# Editing a nanobody against an Anoxynatronum DNA alkylation repair protein

Target, the repair protein or possibly one domain of it: MGKKILRCTIVPAEISLPSDILEIADILLMDQDDLVRKGYGWMLKAASEAHQQEIHDYVMKRKTEMPRTSLRYAIEKMPKELKAAAMEK

Starting nanobody: QVQLVESGGGLVQPGGSLRLSCAASGFTSLIIMMAWFRQAPGKEREGVSWLLFIFGPTTYVDSVKDRFTISRHNANNTVYLQMNMLKPEDTAIYYCAALAIVREGGRPRPKVYWGQGTQVTVSS

Predicted starting complex, target first:
Amino acid sequence: MGKKILRCTIVPAEISLPSDILEIADILLMDQDDLVRKGYGWMLKAASEAHQQEIHDYVMKRKTEMPRTSLRYAIEKMPKELKAAAMEK
Amino acid sequence: QVQLVESGGGLVQPGGSLRLSCAASGFTSLIIMMAWFRQAPGKEREGVSWLLFIFGPTTYVDSVKDRFTISRHNANNTVYLQMNMLKPEDTAIYYCAALAIVREGGRPRPKVYWGQGTQVTVSS
Repeated sequence: MGKKILRCTIVPAEISLPSDILEIADILLMDQDDLVRKGYGWMLKAASEAHQQEIHDYVMKRKTEMPRTSLRYAIEKMPKELKAAAMEK
Repeated sequence: QVQLVESGGGLVQPGGSLRLSCAASGFTSLIIMMAWFRQAPGKEREGVSWLLFIFGPTTYVDSVKDRFTISRHNANNTVYLQMNMLKPEDTAIYYCAALAIVREGGRPRPKVYWGQGTQVTVSS
């Protein structure tokens, strides 16, 4: 299943969670624009409601690269133990 | 060509209401988020409200919380900002913005689009 979501301007019904969400996050990961950083952090937070472990694994893999703003948004709803692990450098 | 066109601005008395609309057209890309920003005379453009297209949640800057509501129309690509209990300090040009993923040179990249703005004036 390829990366077809970047062609679509329709609602996210065509997005396969969590892999499609993580691919979008990778595209945006290093952007310096504050709106972009908050946007994908918020996207990861929303996805974590149903896919917490997958999002946490992604954050742990990317945490040294991920802007702190994006990271804090992404883990906001996670249990205390998972948040502590992600915040640790 | 991607276009965002705002409408619904105007002059209103304090305590009044306005509904802004943003019509989005020409998108051949995935829209991640749409937002409203505002810029008062002599100030920097500031975010007001955000709508995450992927999941639908919304958020607001504290100064407009409980007074403004961002929403989208399911049948078209229009986003609204319902503005209630307006105050003189809400006077500004209001801009619609969209964060999308586009392909440039075969590579996916983030891009932010802006509308032309619509004036909101709150004065007695």

The site is largely helical and hydrophobic. The nanobody's CDR1 loop meets target I24, L35, G39 and W42. CDR2 gathers around target W42, M43 and I21, while CDR3 covers target I27, L28, D31, L35 and V36.

All structures and binding outcomes here are computed, not measured. Numbering is sequential along each chain, without an antibody scheme, and residues belong to the binder unless marked as the target's. Each step edits the parent sequence, meaning the best design so far.

## Step 1: S29E

Would S29E be preferred over the parent sequence for engaging the target?

Result: Yes, it is predicted to bind better and is kept. In CDR1, S29 grazes target C8, while the longer glutamate also brushes target I10. The binder shifts position, and such faint contacts do not clearly explain the gain.

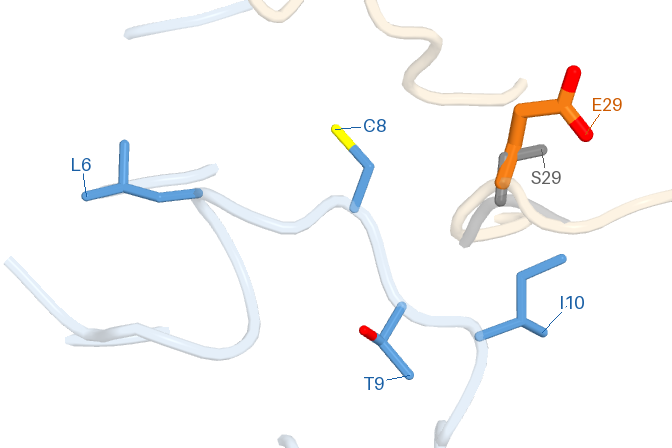
S29E near target C8 and I10, with the old side chain gray, the new one orange and target residues blue. The close-ups each come from a single predicted structure, whose polar contacts are dashed; the text counts only contacts that most of the models share.

## Step 2: L99F/R109K

Should L99F/R109K be considered a gain-of-binding variant?

Result: No, predicted binding falls sharply. In CDR3, L99 rests on target V36 and R109 skims target I27. The variant cannot be placed reliably. A phenyl ring may crowd the leucine's space, but neither edit is tested alone.

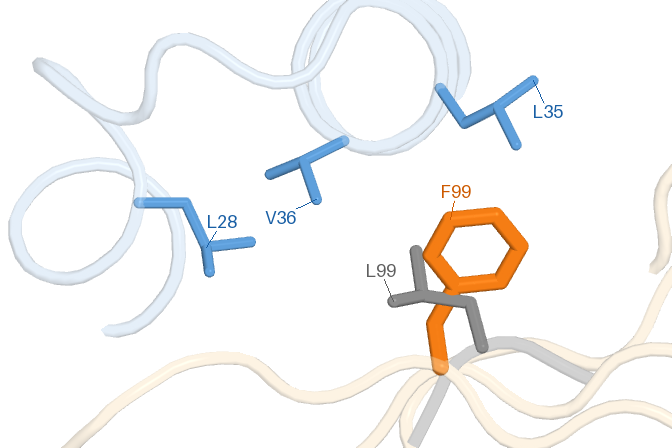
L99F beside target L28, L35 and V36.

## Step 3: T28S

Does T28S confer improved recognition of the target?

Result: No, predicted recognition worsens. T28 in CDR1 lightly touches target C8, T9 and I10. Serine reaches only target C8 and the binder moves, suggesting that threonine's methyl group helps seat the loop.

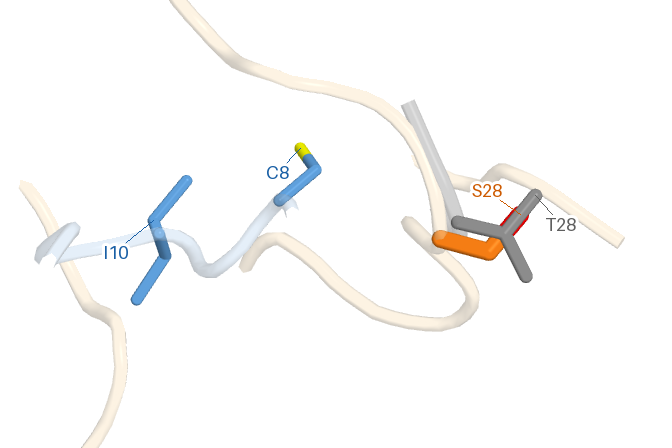
T28S near target C8 and I10.

## Step 4: I101L

Would I101L be preferred over the parent sequence?

Result: No, the parent is predicted to bind better. I101 in CDR3 lies against target I27 and L28, whereas leucine leaves the binding geometry uncertain. Both are hydrophobic and equal in size, so the position of the branch probably matters.

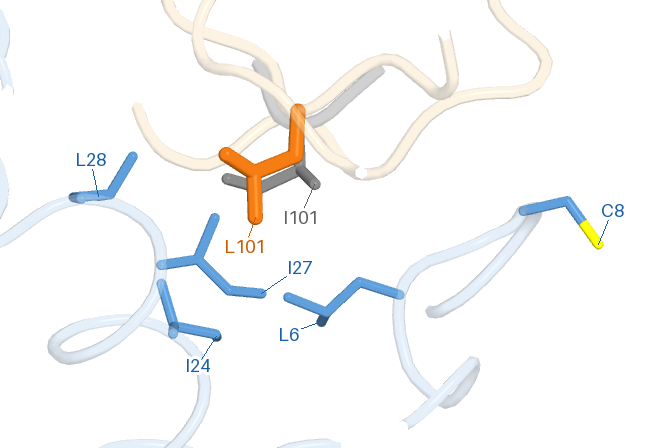
I101L among target I24, I27 and L28.

## Step 5: I54F

Is I54F a gain-of-binding variant?

Result: No, it is predicted to lose binding. I54 in CDR2 contacts target M43, but phenylalanine meets target P12 and I15 as the binder shifts. F55 gains target S16 yet loses target A46 and A47, and M33 loses target L35. The ring seems to trade helix packing for less useful loop contacts.

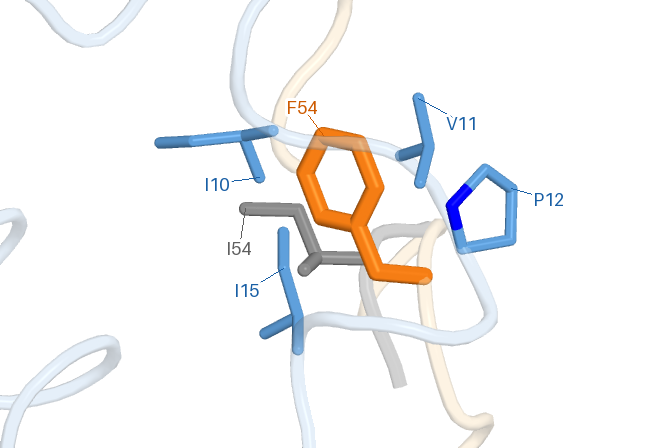
I54F near target P12 and I15, with the old binder laid onto the new pose.

## Step 6: L52V

Does L52V improve recognition of the target?

Result: No, predicted recognition is far worse. L52 in CDR2 nestles against target W42 and M43, and no dependable pose emerges with valine. The shorter side chain probably cannot fill that space.

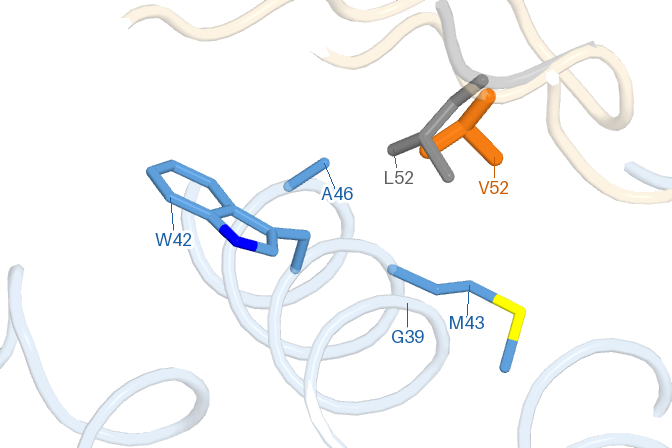
L52V facing target W42 and M43.

## Step 7: L30Y/F55Y

Would L30Y/F55Y engage the target better than the parent sequence?

Result: No, the parent is expected to bind far better. L30 in CDR1 contacts target I15 and I24, and F55 in CDR2 contacts target I21, A46 and A47. The variant has no convincing placement. Burying hydroxyl groups on these nonpolar surfaces may be costly, though either edit could be responsible.

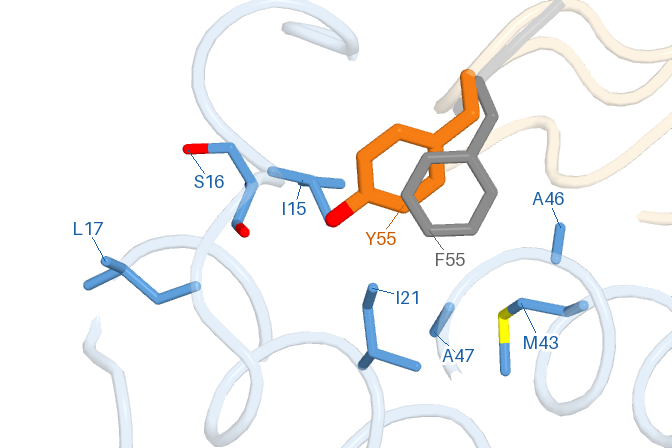
F55Y near target I21, A46 and A47, with the variant laid onto the parent's pose.

## Step 8: L51F/F55V

Should L51F/F55V count as a gain-of-binding variant?

Result: No, modelled binding weakens. L51 in CDR2 only grazes target W42, while F55 covers target I21, A46 and A47. The variant's contacts are uncertain. Valine may be too short, or the new ring at position 51 may disturb the loop.

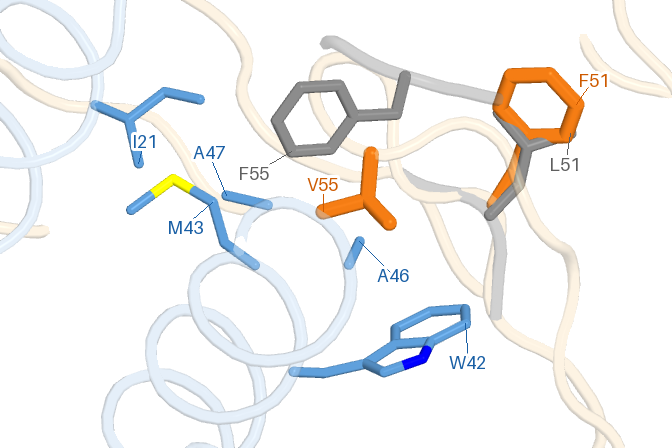
L51F/F55V with target I21, W42 and A46, the variant overlaid on the parent's pose.

## Step 9: V102L

Does V102L confer improved recognition?

Result: No, computed recognition worsens. Neither residue at this CDR3 position holds a steady target contact, yet I54 loses its packing against target M43. The effect is presumably indirect.

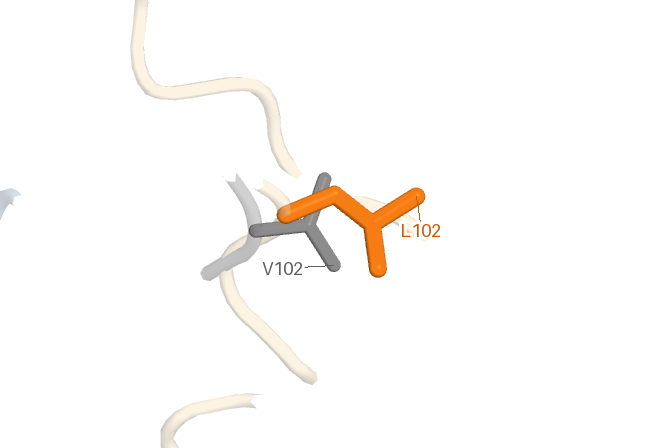
V102L, with no target residue close enough to draw.

## Step 10: T59F/P110K

Would T59F/P110K be preferred over the parent sequence?

Result: No, predicted binding strongly favors the parent. T59 in CDR2 leans on target W42, and P110 in CDR3 fits against target L28, D31 and V36. The variant finds no reliable fit. Lysine may cost the loop its rigidity, or phenylalanine may crowd the target's tryptophan.

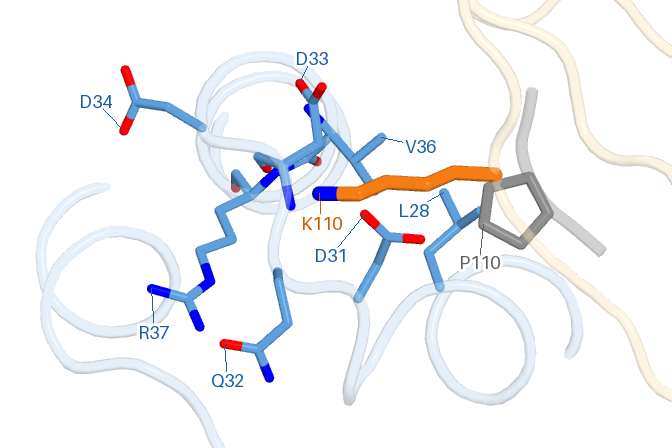
P110K near target L28, D31 and V36, with the variant laid onto the parent's pose.

## Step 11: F55L

Should F55L be considered a gain-of-binding variant?

Result: Yes, it gains predicted binding and joins S29E in the parent sequence. Leucine keeps target I21 and A46 but gives up target A47, while framework W114 gains target L35. Leucine may seat the binder better by staying hydrophobic with less bulk than the ring.

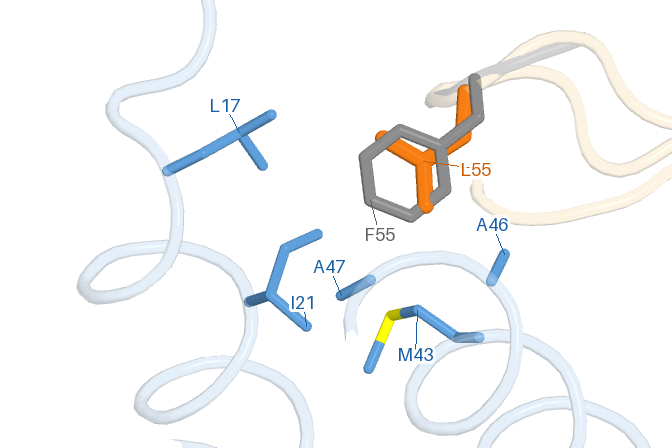
F55L beside target I21, A46 and A47.

## Step 12: L51M

Does L51M improve recognition of the target?

Result: No; predicted recognition is about the same, so L51 stays. Both side chains merely brush target W42, which may explain why this similarly sized replacement matters little.

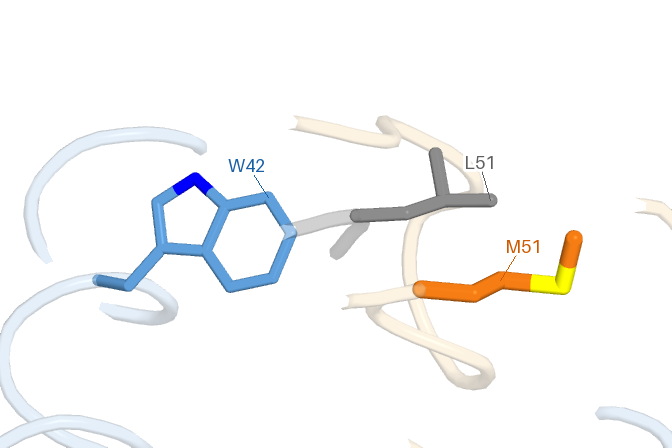
L51M near target W42.

## Step 13: L55F/P108L

Would L55F/P108L be preferred for engaging the target?

Result: No, the parent is predicted to bind far better. The restored F55 keeps target I21 but loses target A46. In CDR3, P108 sits against target I27, which leucine scarcely reaches. The binder shifts, separating M33 and L99 from target L35, and I54 from target M43. Undoing step 11 probably contributes, and P108L may add to the loss.

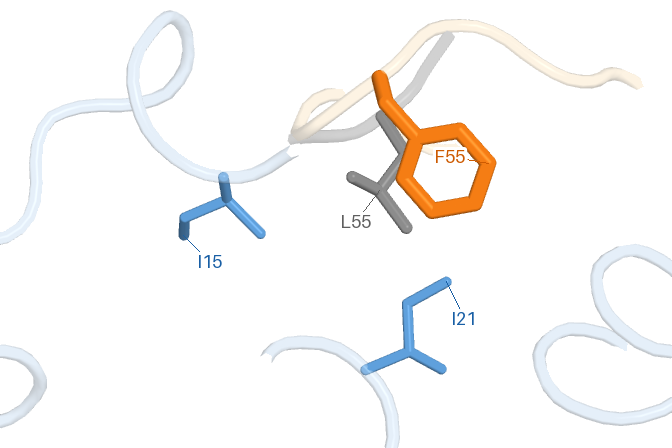
L55F near target I15 and I21, with the old binder laid onto the new pose.

## Step 14: E29S/P108H

Is E29S/P108H a gain-of-binding variant?

Result: Yes, predicted binding improves, and both edits are kept. H108 retains proline's contact with target I27 and adds target L6. The restored S29, where glutamate only grazed target C8, forms a backbone-to-backbone hydrogen bond with target I10, as does binder I31. F53 also gains target V11, and P57 gains target W42.

Histidine's broad ring may widen the packed surface while CDR1 pairs with the target's loop. Neither edit can take sole credit, and since glutamate beats serine in step 1, the preference at position 29 may depend on context.

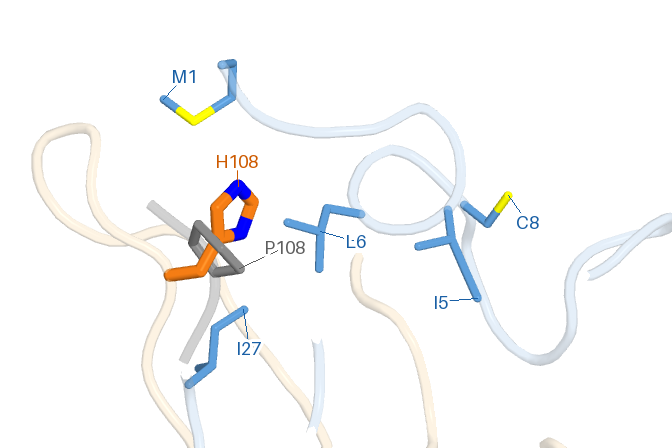
P108H beside target L6 and I27.

## Step 15: L52Y/I54L

Does L52Y/I54L confer improved recognition?

Result: No, predicted recognition worsens greatly. L52 contacts target W42 and M43, and I54 contacts target I15, I21 and M43. The variant has no trustworthy pose. Tyrosine's bulk, leucine's different branching or both may spoil a close fit.

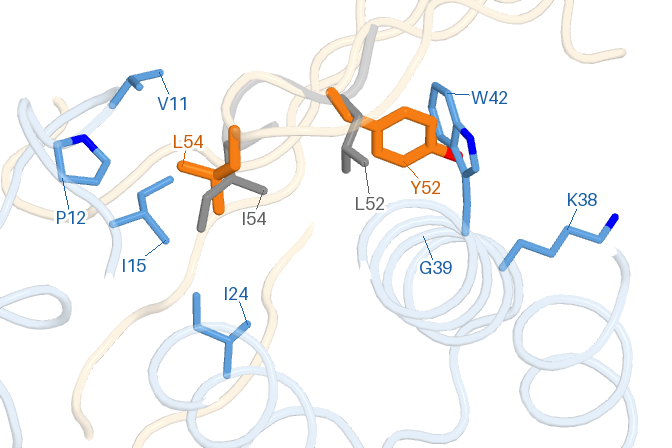
L52Y/I54L near target I15 and W42, with the variant laid onto the parent's pose.

## Step 16: S29Q/W50L

Would S29Q/W50L be preferred over the parent sequence?

Result: No, the parent is expected to bind far better. S29 bonds to the backbone of target I10, and W50 in CDR2 lies against target W42. The variant's placement is unresolved. Glutamine could in principle keep a backbone bond, so losing the aromatic contact is a plausible cause, though it is not isolated.

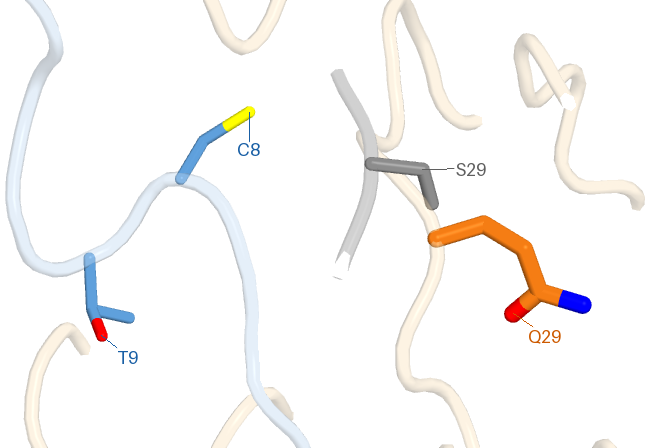
S29Q near target C8 and T9.

## The resulting design

The best design carries F55L/P108H, with position 29 back to serine. It has a confidently modelled interface and is predicted to bind far better than the start.

Final nanobody: QVQLVESGGGLVQPGGSLRLSCAASGFTSLIIMMAWFRQAPGKEREGVSWLLFILGPTTYVDSVKDRFTISRHNANNTVYLQMNMLKPEDTAIYYCAALAIVREGGRHRPKVYWGQGTQVTVSS

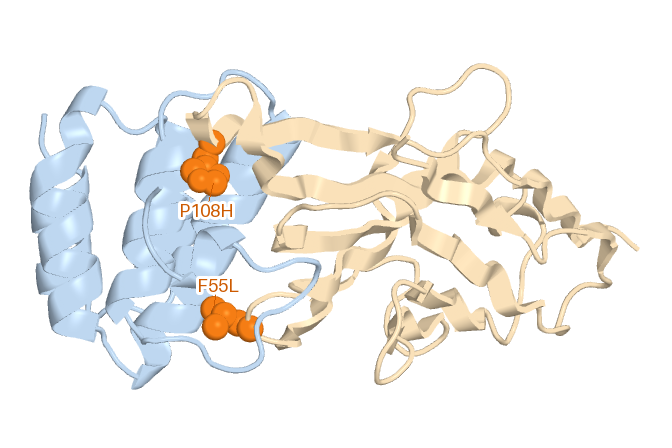
The final complex, with the target pale blue, the binder pale orange and side chains that differ from the start as orange spheres.

## What does this target want from a binder?

The predictions favor closely fitted hydrophobic side chains. Around target W42, M43 and I21, that means aromatic W50 and aliphatic L52, I54 and L55, flanked by P57 and T59. Along target L6, I27, L28 and V36, they favor branched L99 and I101 with the rings of H108 and P110. M33, F37, L99, V112 and W114 surround target L35. CDR1 covers target I24 with L30 and I32, and positions 29 to 31 make backbone hydrogen bonds to target C8 and I10.

The predictions disfavor shortening L52, placing a phenyl ring at 54 or 55, moving the branch of I101, and even the peripheral edits T28S and V102L. Aromatic replacements at 30, 51, 52, 59 or 99, and the loss of W50 or P110, also look unfavorable, though that evidence comes only from paired edits. On this surface, shape appears to matter more than added hydrophobic bulk.